Designing an antibody Fv against an Icd-like protein

This site poses a mixed chemical problem: nonpolar side chains and a strand's backbone hydrogen-bonding groups lie among both positive and negative charges, and a binder must bury the first kinds without stranding the charges. The target is the host cell division inhibitor Icd-like protein from Enterobacterales, possibly a single domain of it. Every structure here, and every verdict on whether binding rises, falls or holds, comes from computation rather than experiment.

Target sequence: MAGLQSTQTRPKFQYRFLALRRHSPNTAPRPLAVEAHSEAEARRYLEPDFILVFAGRLPVQEVRHV

Starting Fv: VH: QVQLQESGPGLVKPSETLSLTCTVSGGYDENYIYIYGWIRQPPGKGLEWIGSIRPSGSTNYNPSLKSRVTISVDTSKNQFSLKMNSMTAADTAVYYCARSEIPITEDGRITIYHNLNYWGQGTLVTVSS VL: QSALTQPPSVSGAPGQRVAISCTGSSASDIDIDNIHWYQQLPRTAPKLLIYGNDKRPSGVPDRFSGSQSGTSASLVITGLQPEDEADYFCQSYDISLSADVFGTGTKVTVL

Structure prediction before any mutation:
């Protein structure tokens, strides 16, 4: 398990989606994964370009700072 | 190789509307997310982000400027534009356009960066009677 | 105006090391894991120098490096050269406002 950060850093997760690009409708849906602090952040970043179906969240490995 | 070039008038009268266009030369790659931005720099001062637009037309604006800024895109011409209403002397600045390029890996992974990869050369806009 | 604060200036002799800090305001929601750095030579557009705190685009010399610790990020220039005399800006993203934010800027002078 990765080391814990202080309360000054916010953890990221890998947010996973099935995604269809809005301006290229001839393409098939594809899986996308993005590191973000929340699903809302991930959606704000991706939804302008993609139609998204949420597919889960996984932890991201954290590096302990000395 | 990507190039961005700003065009528009260099002189704007107080209270009038600034209109600038950025022309983008360079190919589109489905393995990238492209975000286009406008940034300004008053003479001798720092950089201020104005806003951004995506090829879909979706925009984000600097909250302090949002009430008087409109950014638009015309993908058929590879252009995006800035309109800023109610110009004052405080709006005298070099205006830059820029593009962010966010890669999507072969397995669909994206790391969200908000960096600006390519910049135009800038155009000075003076607000004066 | 800026939620990211930098020292106004730093200086060094050729061959020396200089460091530039970029510190987020405690009142802001800056994504400290995504600090970017730009070099602006006199009368030119900014150029991306470092992204994602520590990543260097192709073509940027390895004497430029970035790091992040706590609420602060740093750009380090080793082996300082006369052509490194420029303005340097950090930049990040305010998560709550969905807005890009530039640092106050630092002038690097080569003595």
């Amino acid at each position: 398990m990765a080391g814990l950060q202080s309360t000054q850093t916010r953890p990221k997760f890998q947010y996973r989606f099935l995604a269809l690009r809005r301006h290229s409708p001839n393409t098939a849906p594809r899986p996308l994964a993005v590191e973000a602090h929340s699903e809302a952040e991930a959606r704000r970043y991706l939804e302008p370009d993609f139609i998204l179906v949420f597919a889960g969240r996984l932890p991201v490995q954290e590096v302990r700072h000395v | 190789q990507v190039q961005l070039q700003e065009s528009g008038p260099g002189l704007v009268k107080p209270s009038e509307t600034l209109s600038l266009t950025c022309t983008v030369s360079g190919g589109y790659d489905e393995n990238y997310i492209y975000i286009y931005g406008w940034i300004r720099q008053p003479p001798g001062k720092g950089l201020e982000w104005i806003g951004s637009i995506r090829p879909s037309g979706s925009t984000n604006y600097n909250p302090s400027l949002k009430s008087r800024v409109t950014i638009s895109v015309d993908t058929s011409k590879n252009q995006f534009s800035l309109k800023m209403n109610s110009m004052t002397a405080a709006d005298t600045a070099v205006y830059y356009c820029a593009r962010s390029e966010i890669p999507i890996t072969e397995d669909g992974r994206i790391t969200i960066y908000h960096n600006l990869n390519y910049w135009g050369q800038g155009t000075l806009v003076t607000v004066s009677s | 105006q800026s939620a990211l604060t930098q020292p106004p200036s730093v200086s060094g002799a050729p061959g020396q090391r200089v460091a530039i800090s970029c510190t987020g305001s405690s009142a802001s929601d800056i994504d400290i894991d995504n600090i970017h750095w730009y070099q602006q030579l006199p009368r030119t557009a900014p150029k991306l120098l470092i992204y994602g705190n520590d990543k260097r685009p192709s073509g940027v010399p390895d004497r430029f490096s970035g790091s992040q610790s706590g609420t602060s990020a740093s750009l380090v220039i080793t082996g300082l050269q006369p052509e490194d005399e420029a303005d340097y800006f950090c930049q990040s993203y305010d998560i709550s406002l969905s807005a890009d934010v530039f640092g106050t800027g630092t002038k690097v002078t080569v003595l």

H: and L: mark the binder's heavy and light chains, and unprefixed residues are the target's. Numbering is sequential along each chain, not by an antibody scheme. Each round is built on and compared with the reference, the best design so far.

1. Does H:p.Glu30Ser weaken the interaction between binder and target? Prediction: No, it is essentially unaffected. This CDR-H1 residue hydrogen-bonds to Arg21 through its backbone, which serine does as well as glutamate. A backbone bond from H:Tyr113 to Tyr45 disappears without evident cost. The starting design remains the reference.

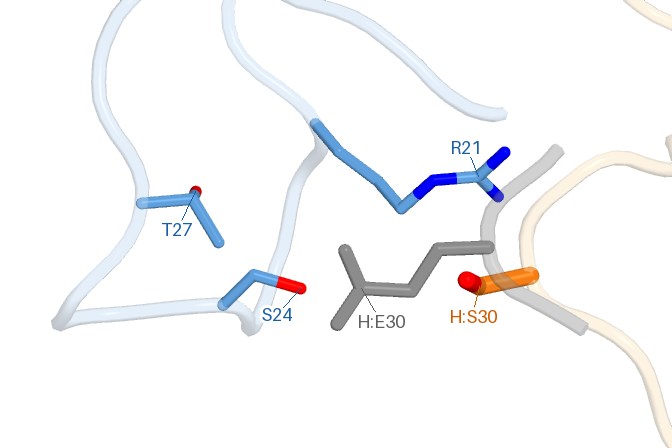
H:p.Glu30Ser beside Arg21, Ser24 and Thr27, with the old side chain gray, the new one orange and target residues blue. These views use one predicted model apiece and draw its polar contacts as dashes; the text follows the consensus of the predictions, so the two can differ.

2. Is the H:p.Ile110Gln variant a stronger or weaker binder than the reference? Prediction: Weaker. In CDR-H3, isoleucine lies against Leu32 and Val34 while its backbone pairs with Ala33. Glutamine loses both the packing and the pairing, only grazing Val34 and Glu35. A polar amide probably suits this greasy strand surface poorly, and the mutation is dropped.

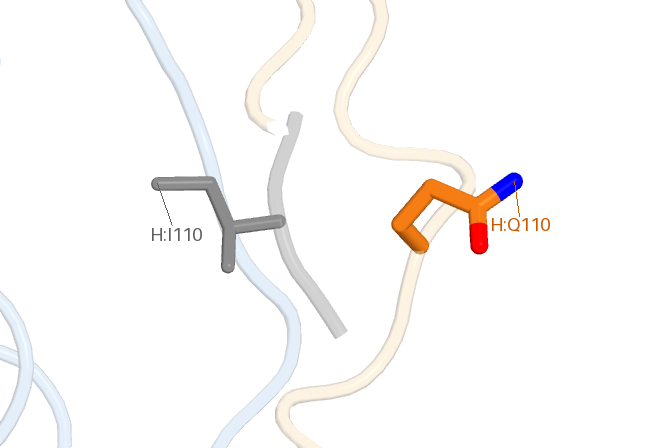
H:p.Ile110Gln, with the old binder laid onto the new pose and no target residue near enough to draw.

3. Is binding preserved, improved or reduced following H:p.Ile102Ser + H:p.Gly108Leu + H:p.Ile112Leu? Prediction: Greatly reduced. In the reference CDR-H3, both isoleucines contact Tyr45, H:Ile112 also meets Val34, and H:Gly108 pairs with the Ala33 backbone. The variant cannot be placed reliably on the target, so its contacts are unknown and no single mutation can be blamed. None is kept.

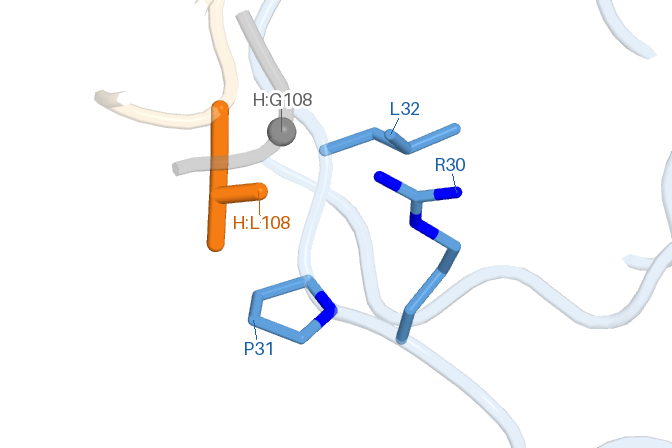
H:p.Gly108Leu with Arg30, Pro31 and Leu32.

4. Does H:p.Gly108Thr weaken the interaction? Prediction: Yes. Threonine retains the Ala33 pairing, hydrogen-bonds to the Pro31 backbone and rests against Pro31 and Leu32. H:Ile104 also reaches Leu32, but the backbone bonds from H:Thr105 to Arg30 and H:Tyr113 to Tyr45 vanish. Despite the added contacts, the loop may need glycine's small size or backbone freedom. Glycine stays.

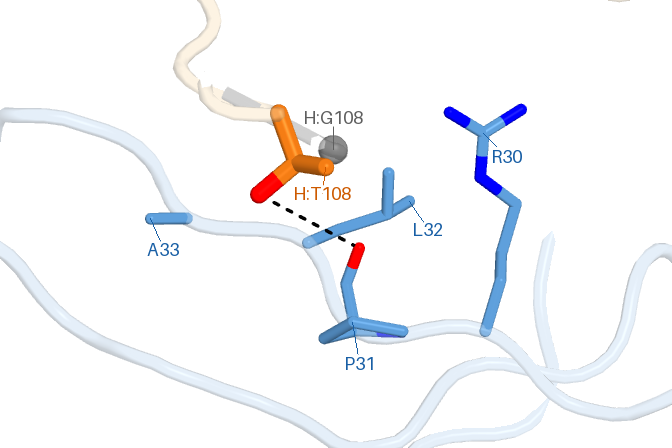
H:p.Gly108Thr with Arg30, Pro31, Leu32 and Ala33.

5. Does H:p.Tyr28Phe make a stronger or weaker binder? Prediction: Neither, it is about on par with the reference. Removing the hydroxyl from this CDR-H1 ring trades hydrogen bonds to Arg21 and His23 for packing against Arg21. Those bonds seem to add little, or the packing compensates. The reference is unchanged.

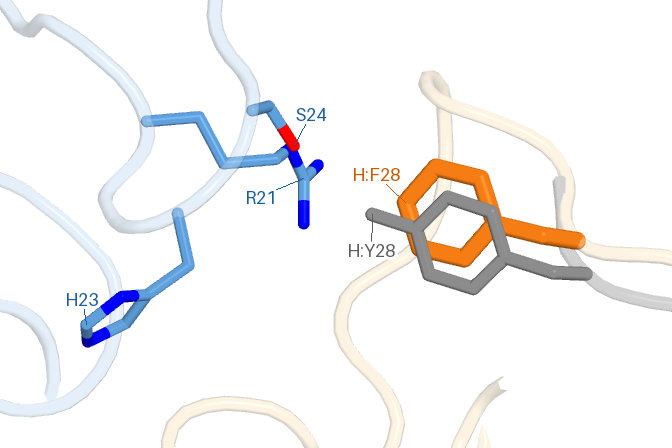
H:p.Tyr28Phe with Arg21, His23 and Ser24.

6. Is binding preserved, improved or reduced by H:p.Ser56Trp? Prediction: Reduced. The small CDR-H2 serine hydrogen-bonds to the Pro48 backbone. Tryptophan instead spreads across Arg22, His23 and Pro48, and the binder shifts. L:Tyr93 gains contact with Tyr45, but H:Ser58 leaves Pro48 and H:Ile110 leaves Val34. The bulky ring probably displaces the binder from a better fit, and serine is retained.

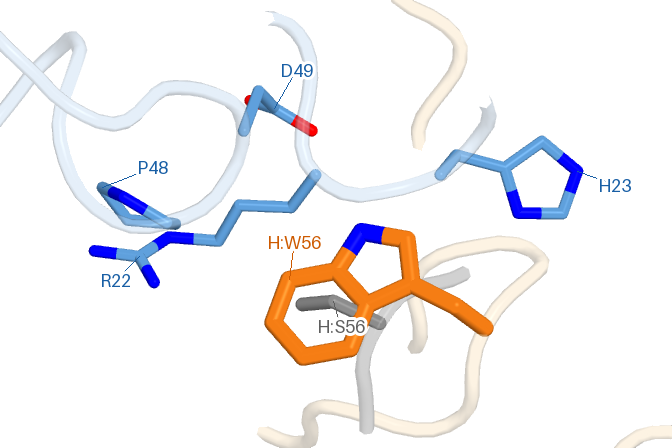
H:p.Ser56Trp with Arg22, His23, Pro48 and Asp49.

7. Does H:p.Glu30Val + H:p.Tyr32Met + L:p.Asp29Glu weaken the interaction? Prediction: No, it is essentially unaffected. Both CDR-H1 positions keep their backbone bonds to Arg21, which need no particular side chain. In CDR-L1, the longer glutamate loses aspartate's salt bridge with Arg10. The bond from H:Thr105 to Arg30 also goes, so its loss alone is unlikely to explain round 4. The mutations are not kept.

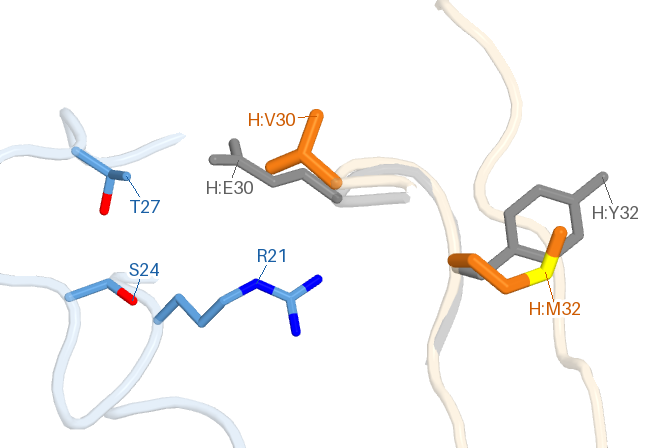
H:p.Glu30Val + H:p.Tyr32Met with Arg21, Ser24 and Thr27.

8. Is the H:p.Pro55Arg + H:p.Asp107Glu + L:p.Asn34Asp variant stronger or weaker than the reference? Prediction: Stronger. In CDR-H2, proline brushes Asp49, while arginine makes no stable contact. In CDR-H3, either acid just skims Pro31. In CDR-L1, asparagine grazes Lys12, while aspartate makes no lasting contact. These contacts do not explain the gain. Placing opposite charges near Asp49 and Lys12 may help at longer range, but no mutation is tested alone. All three enter the new reference.

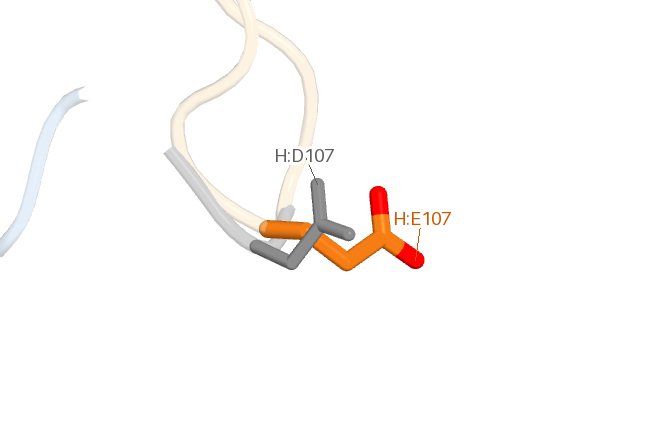
H:p.Asp107Glu, with no target residue near enough to draw.

9. Is binding preserved, improved or reduced after H:p.Arg109Ile + H:p.Ile112Thr + H:p.Tyr113Asp? Prediction: Preserved. In CDR-H3, either residue at H:109 only brushes Gln14 and Ala33. Threonine at H:112 keeps isoleucine's contact with Tyr45 but not Val34, and aspartate at H:113 gives up a faint touch on Tyr45. The binder shifts, yet threonine's similar branched shape may preserve enough packing. The round 8 reference stands.

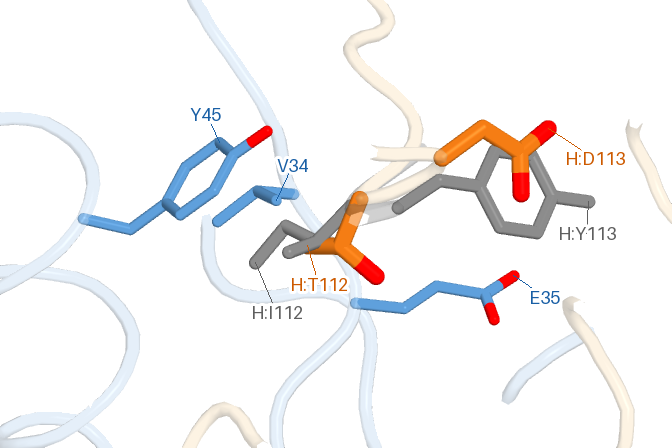
H:p.Ile112Thr + H:p.Tyr113Asp with Val34, Glu35 and Tyr45.

10. Does H:p.Ile104Leu + H:p.Thr105Ala + H:p.Arg109Met weaken the interaction? Prediction: Yes, severely. In CDR-H3, H:Ile104 lightly touches Arg21, Arg30, Leu32 and Phe50, whereas leucine settles against Phe50. Alanine loses threonine's backbone bond to Arg30, and methionine presses more closely than arginine on Gln14 and Ala33. L:Asp31 and L:Asp34 even gain salt bridges with Lys12. The contacts hardly account for so large a drop, though removing two β-branched residues might change the loop's preferred shape. The set is discarded.

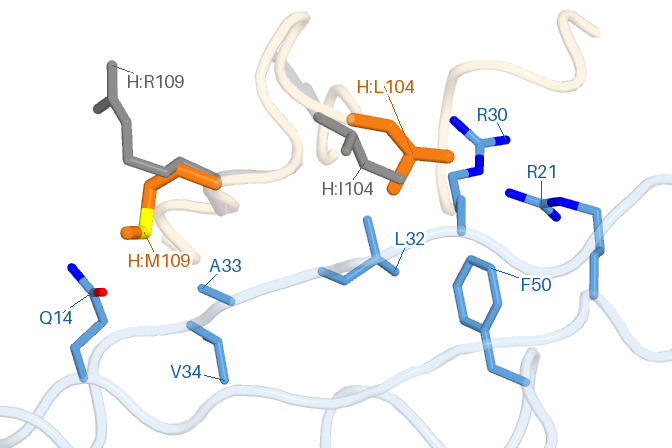
H:p.Ile104Leu + H:p.Arg109Met with Gln14, Arg21, Arg30, Leu32, Ala33, Val34 and Phe50.

11. Is H:p.Ser56Ile + H:p.Ile104Asp + L:p.Ile32His a stronger or weaker binder? Prediction: Weaker. Isoleucine at H:56 exchanges the Pro48 backbone bond for packing against His23, Pro48 and Asp49. Aspartate at H:104 forms salt bridges with Arg21 and Arg30 and lies against Phe50. In CDR-L1, histidine loses isoleucine's contact with Gln8 and only skims Thr9. The binder shifts, and H:Ile110 gains a backbone bond to Glu35 but leaves Val34. The echo of round 6 hints that bulk at H:56 is costly, though any of the three could be responsible. None is retained.

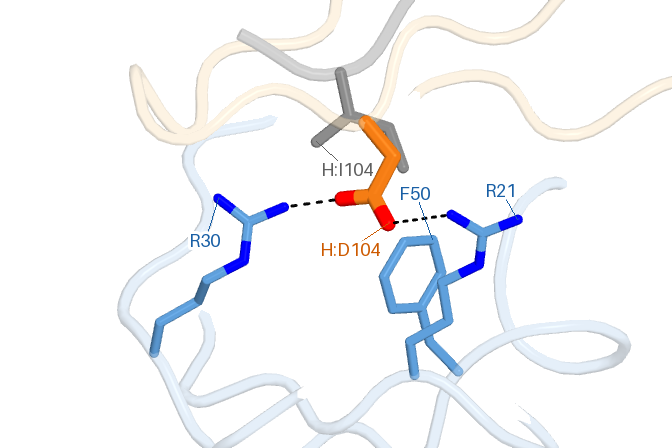
H:p.Ile104Asp with Arg21, Arg30 and Phe50, the old binder laid onto the new pose.

12. Is binding preserved, improved or reduced following H:p.Thr111Ile? Prediction: Preserved. This CDR-H3 threonine has no persistent target contact, and isoleucine merely grazes Glu35, although the binder shifts. Neighboring side chains on a strand point opposite ways, which may explain why this position is more forgiving than H:110. Threonine stays.

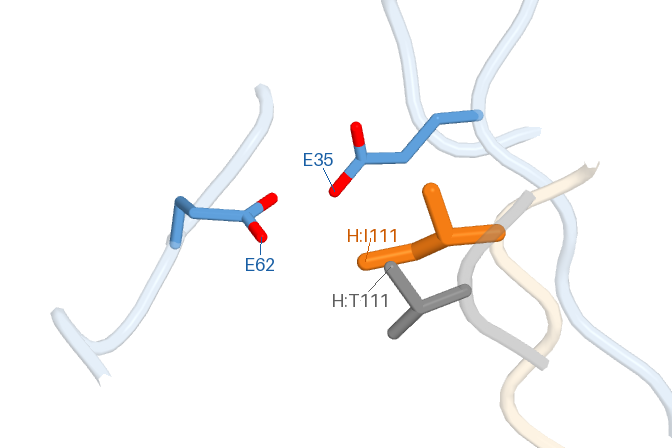
H:p.Thr111Ile with Glu35 and Glu62.

13. Does H:p.Tyr32Phe + H:p.Gly108Arg + L:p.Ile30Ala weaken the interaction? Prediction: Yes. Phenylalanine keeps the backbone bond to Arg21, and alanine brushes Arg10 from a CDR-L1 position that had no stable contact. Arginine at H:108 keeps the Ala33 pairing, bonds to the Pro31 backbone and lies along Arg30, Pro31 and Leu32, bringing its positive charge close to that of Arg30. The binder shifts and H:Thr105 lets go of Arg30. Round 4 makes replacing glycine the likeliest cause, perhaps compounded by repulsion. The set is dropped.

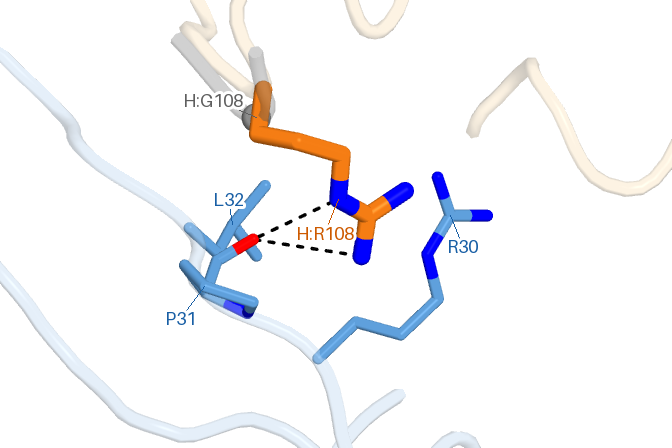
H:p.Gly108Arg with Arg30, Pro31 and Leu32.

14. Is the H:p.Arg54Leu variant stronger or weaker than the reference? Prediction: Stronger. The CDR-H2 arginine forms a salt bridge with Asp49, bonds to the Tyr45 backbone and contacts Pro48. Leucine gives these up to nestle against the helix at Arg44 and Tyr45. As the binder shifts, H:Ile33 moves from Phe50 to Tyr45, and H:Glu30 gains packing and a salt bridge with Arg21, while H:Tyr28 and H:Tyr32 lose their bonds to it. Nonpolar packing probably suits this spot better than a charge that is costly to shield from water. This variant becomes the reference.

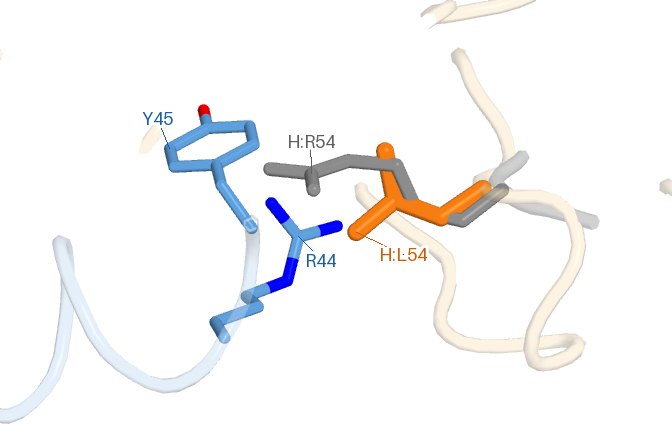
H:p.Arg54Leu with Arg44 and Tyr45, the old binder laid onto the new pose.

15. Is binding preserved, improved or reduced by H:p.Tyr28Asn? Prediction: Preserved. The tyrosine now only skims Asp49, and asparagine makes no lasting contact, while L:Asp31 gains packing against Arg10. As in round 5, this CDR-H1 side chain appears to matter little. The reference is unchanged.

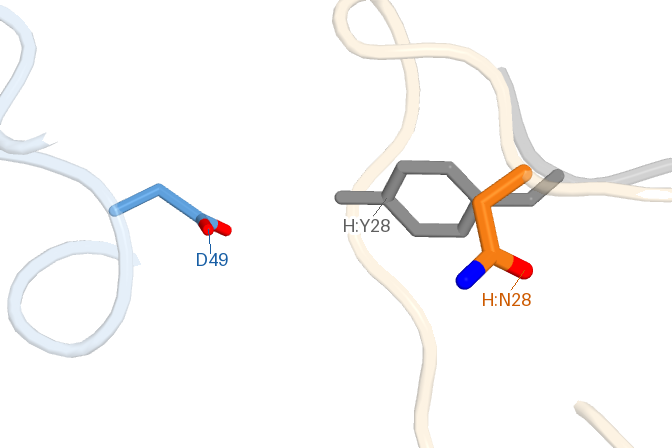
H:p.Tyr28Asn with Asp49.

The best design overall is the round 14 variant, carrying H:p.Arg54Leu + H:p.Pro55Arg + H:p.Asp107Glu + L:p.Asn34Asp. It is predicted to bind far better than the starting design, with moderate confidence in the modelled interface.

Final Fv: VH: QVQLQESGPGLVKPSETLSLTCTVSGGYDENYIYIYGWIRQPPGKGLEWIGSILRSGSTNYNPSLKSRVTISVDTSKNQFSLKMNSMTAADTAVYYCARSEIPITEEGRITIYHNLNYWGQGTLVTVSS VL: QSALTQPPSVSGAPGQRVAISCTGSSASDIDIDDIHWYQQLPRTAPKLLIYGNDKRPSGVPDRFSGSQSGTSASLVITGLQPEDEADYFCQSYDISLSADVFGTGTKVTVL

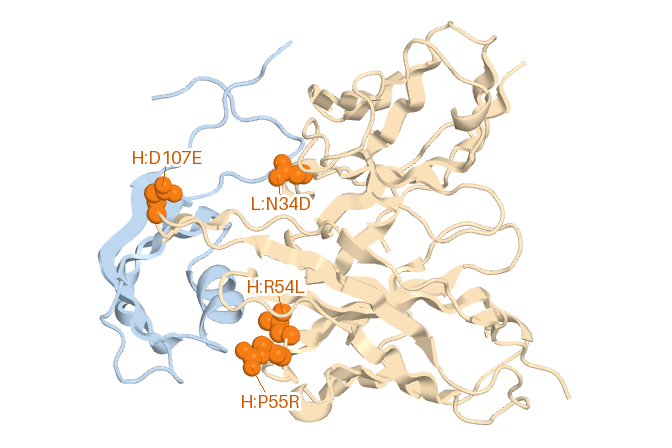
The final complex, with the target pale blue, the binder pale orange and side chains that differ from the start as orange spheres.

What does this target want from a binder? The predictions favor a CDR-H3 that pairs with the target's strand, with glycine at H:108 beside Ala33 and a hydrophobic side chain at H:110, where isoleucine covers Val34 and Leu46 and bonds through its backbone to Ala33 and Glu35. They also favor nonpolar packing around Tyr45, supplied by H:Ile33, H:Ile35, H:Leu54 and H:Ile112, and a small residue at H:56 beside Pro48.

Complementary charges surround this core in the final model: H:Glu30 with Arg21, H:Arg55 with Asp49, L:Asp31 with Arg10, and L:Asp33 and L:Asp34 with Lys12. Their individual worth in this arrangement is untested. H:28 and H:111 appear tolerant of change.

The predictions argue against replacing H:Gly108, putting polar glutamine at H:110 or adding bulk at H:56, and they suggest caution around H:Ile104 and H:Thr105. Extra contacts alone are a poor guide, since several variants gain hydrogen bonds or salt bridges and are still predicted to bind more weakly.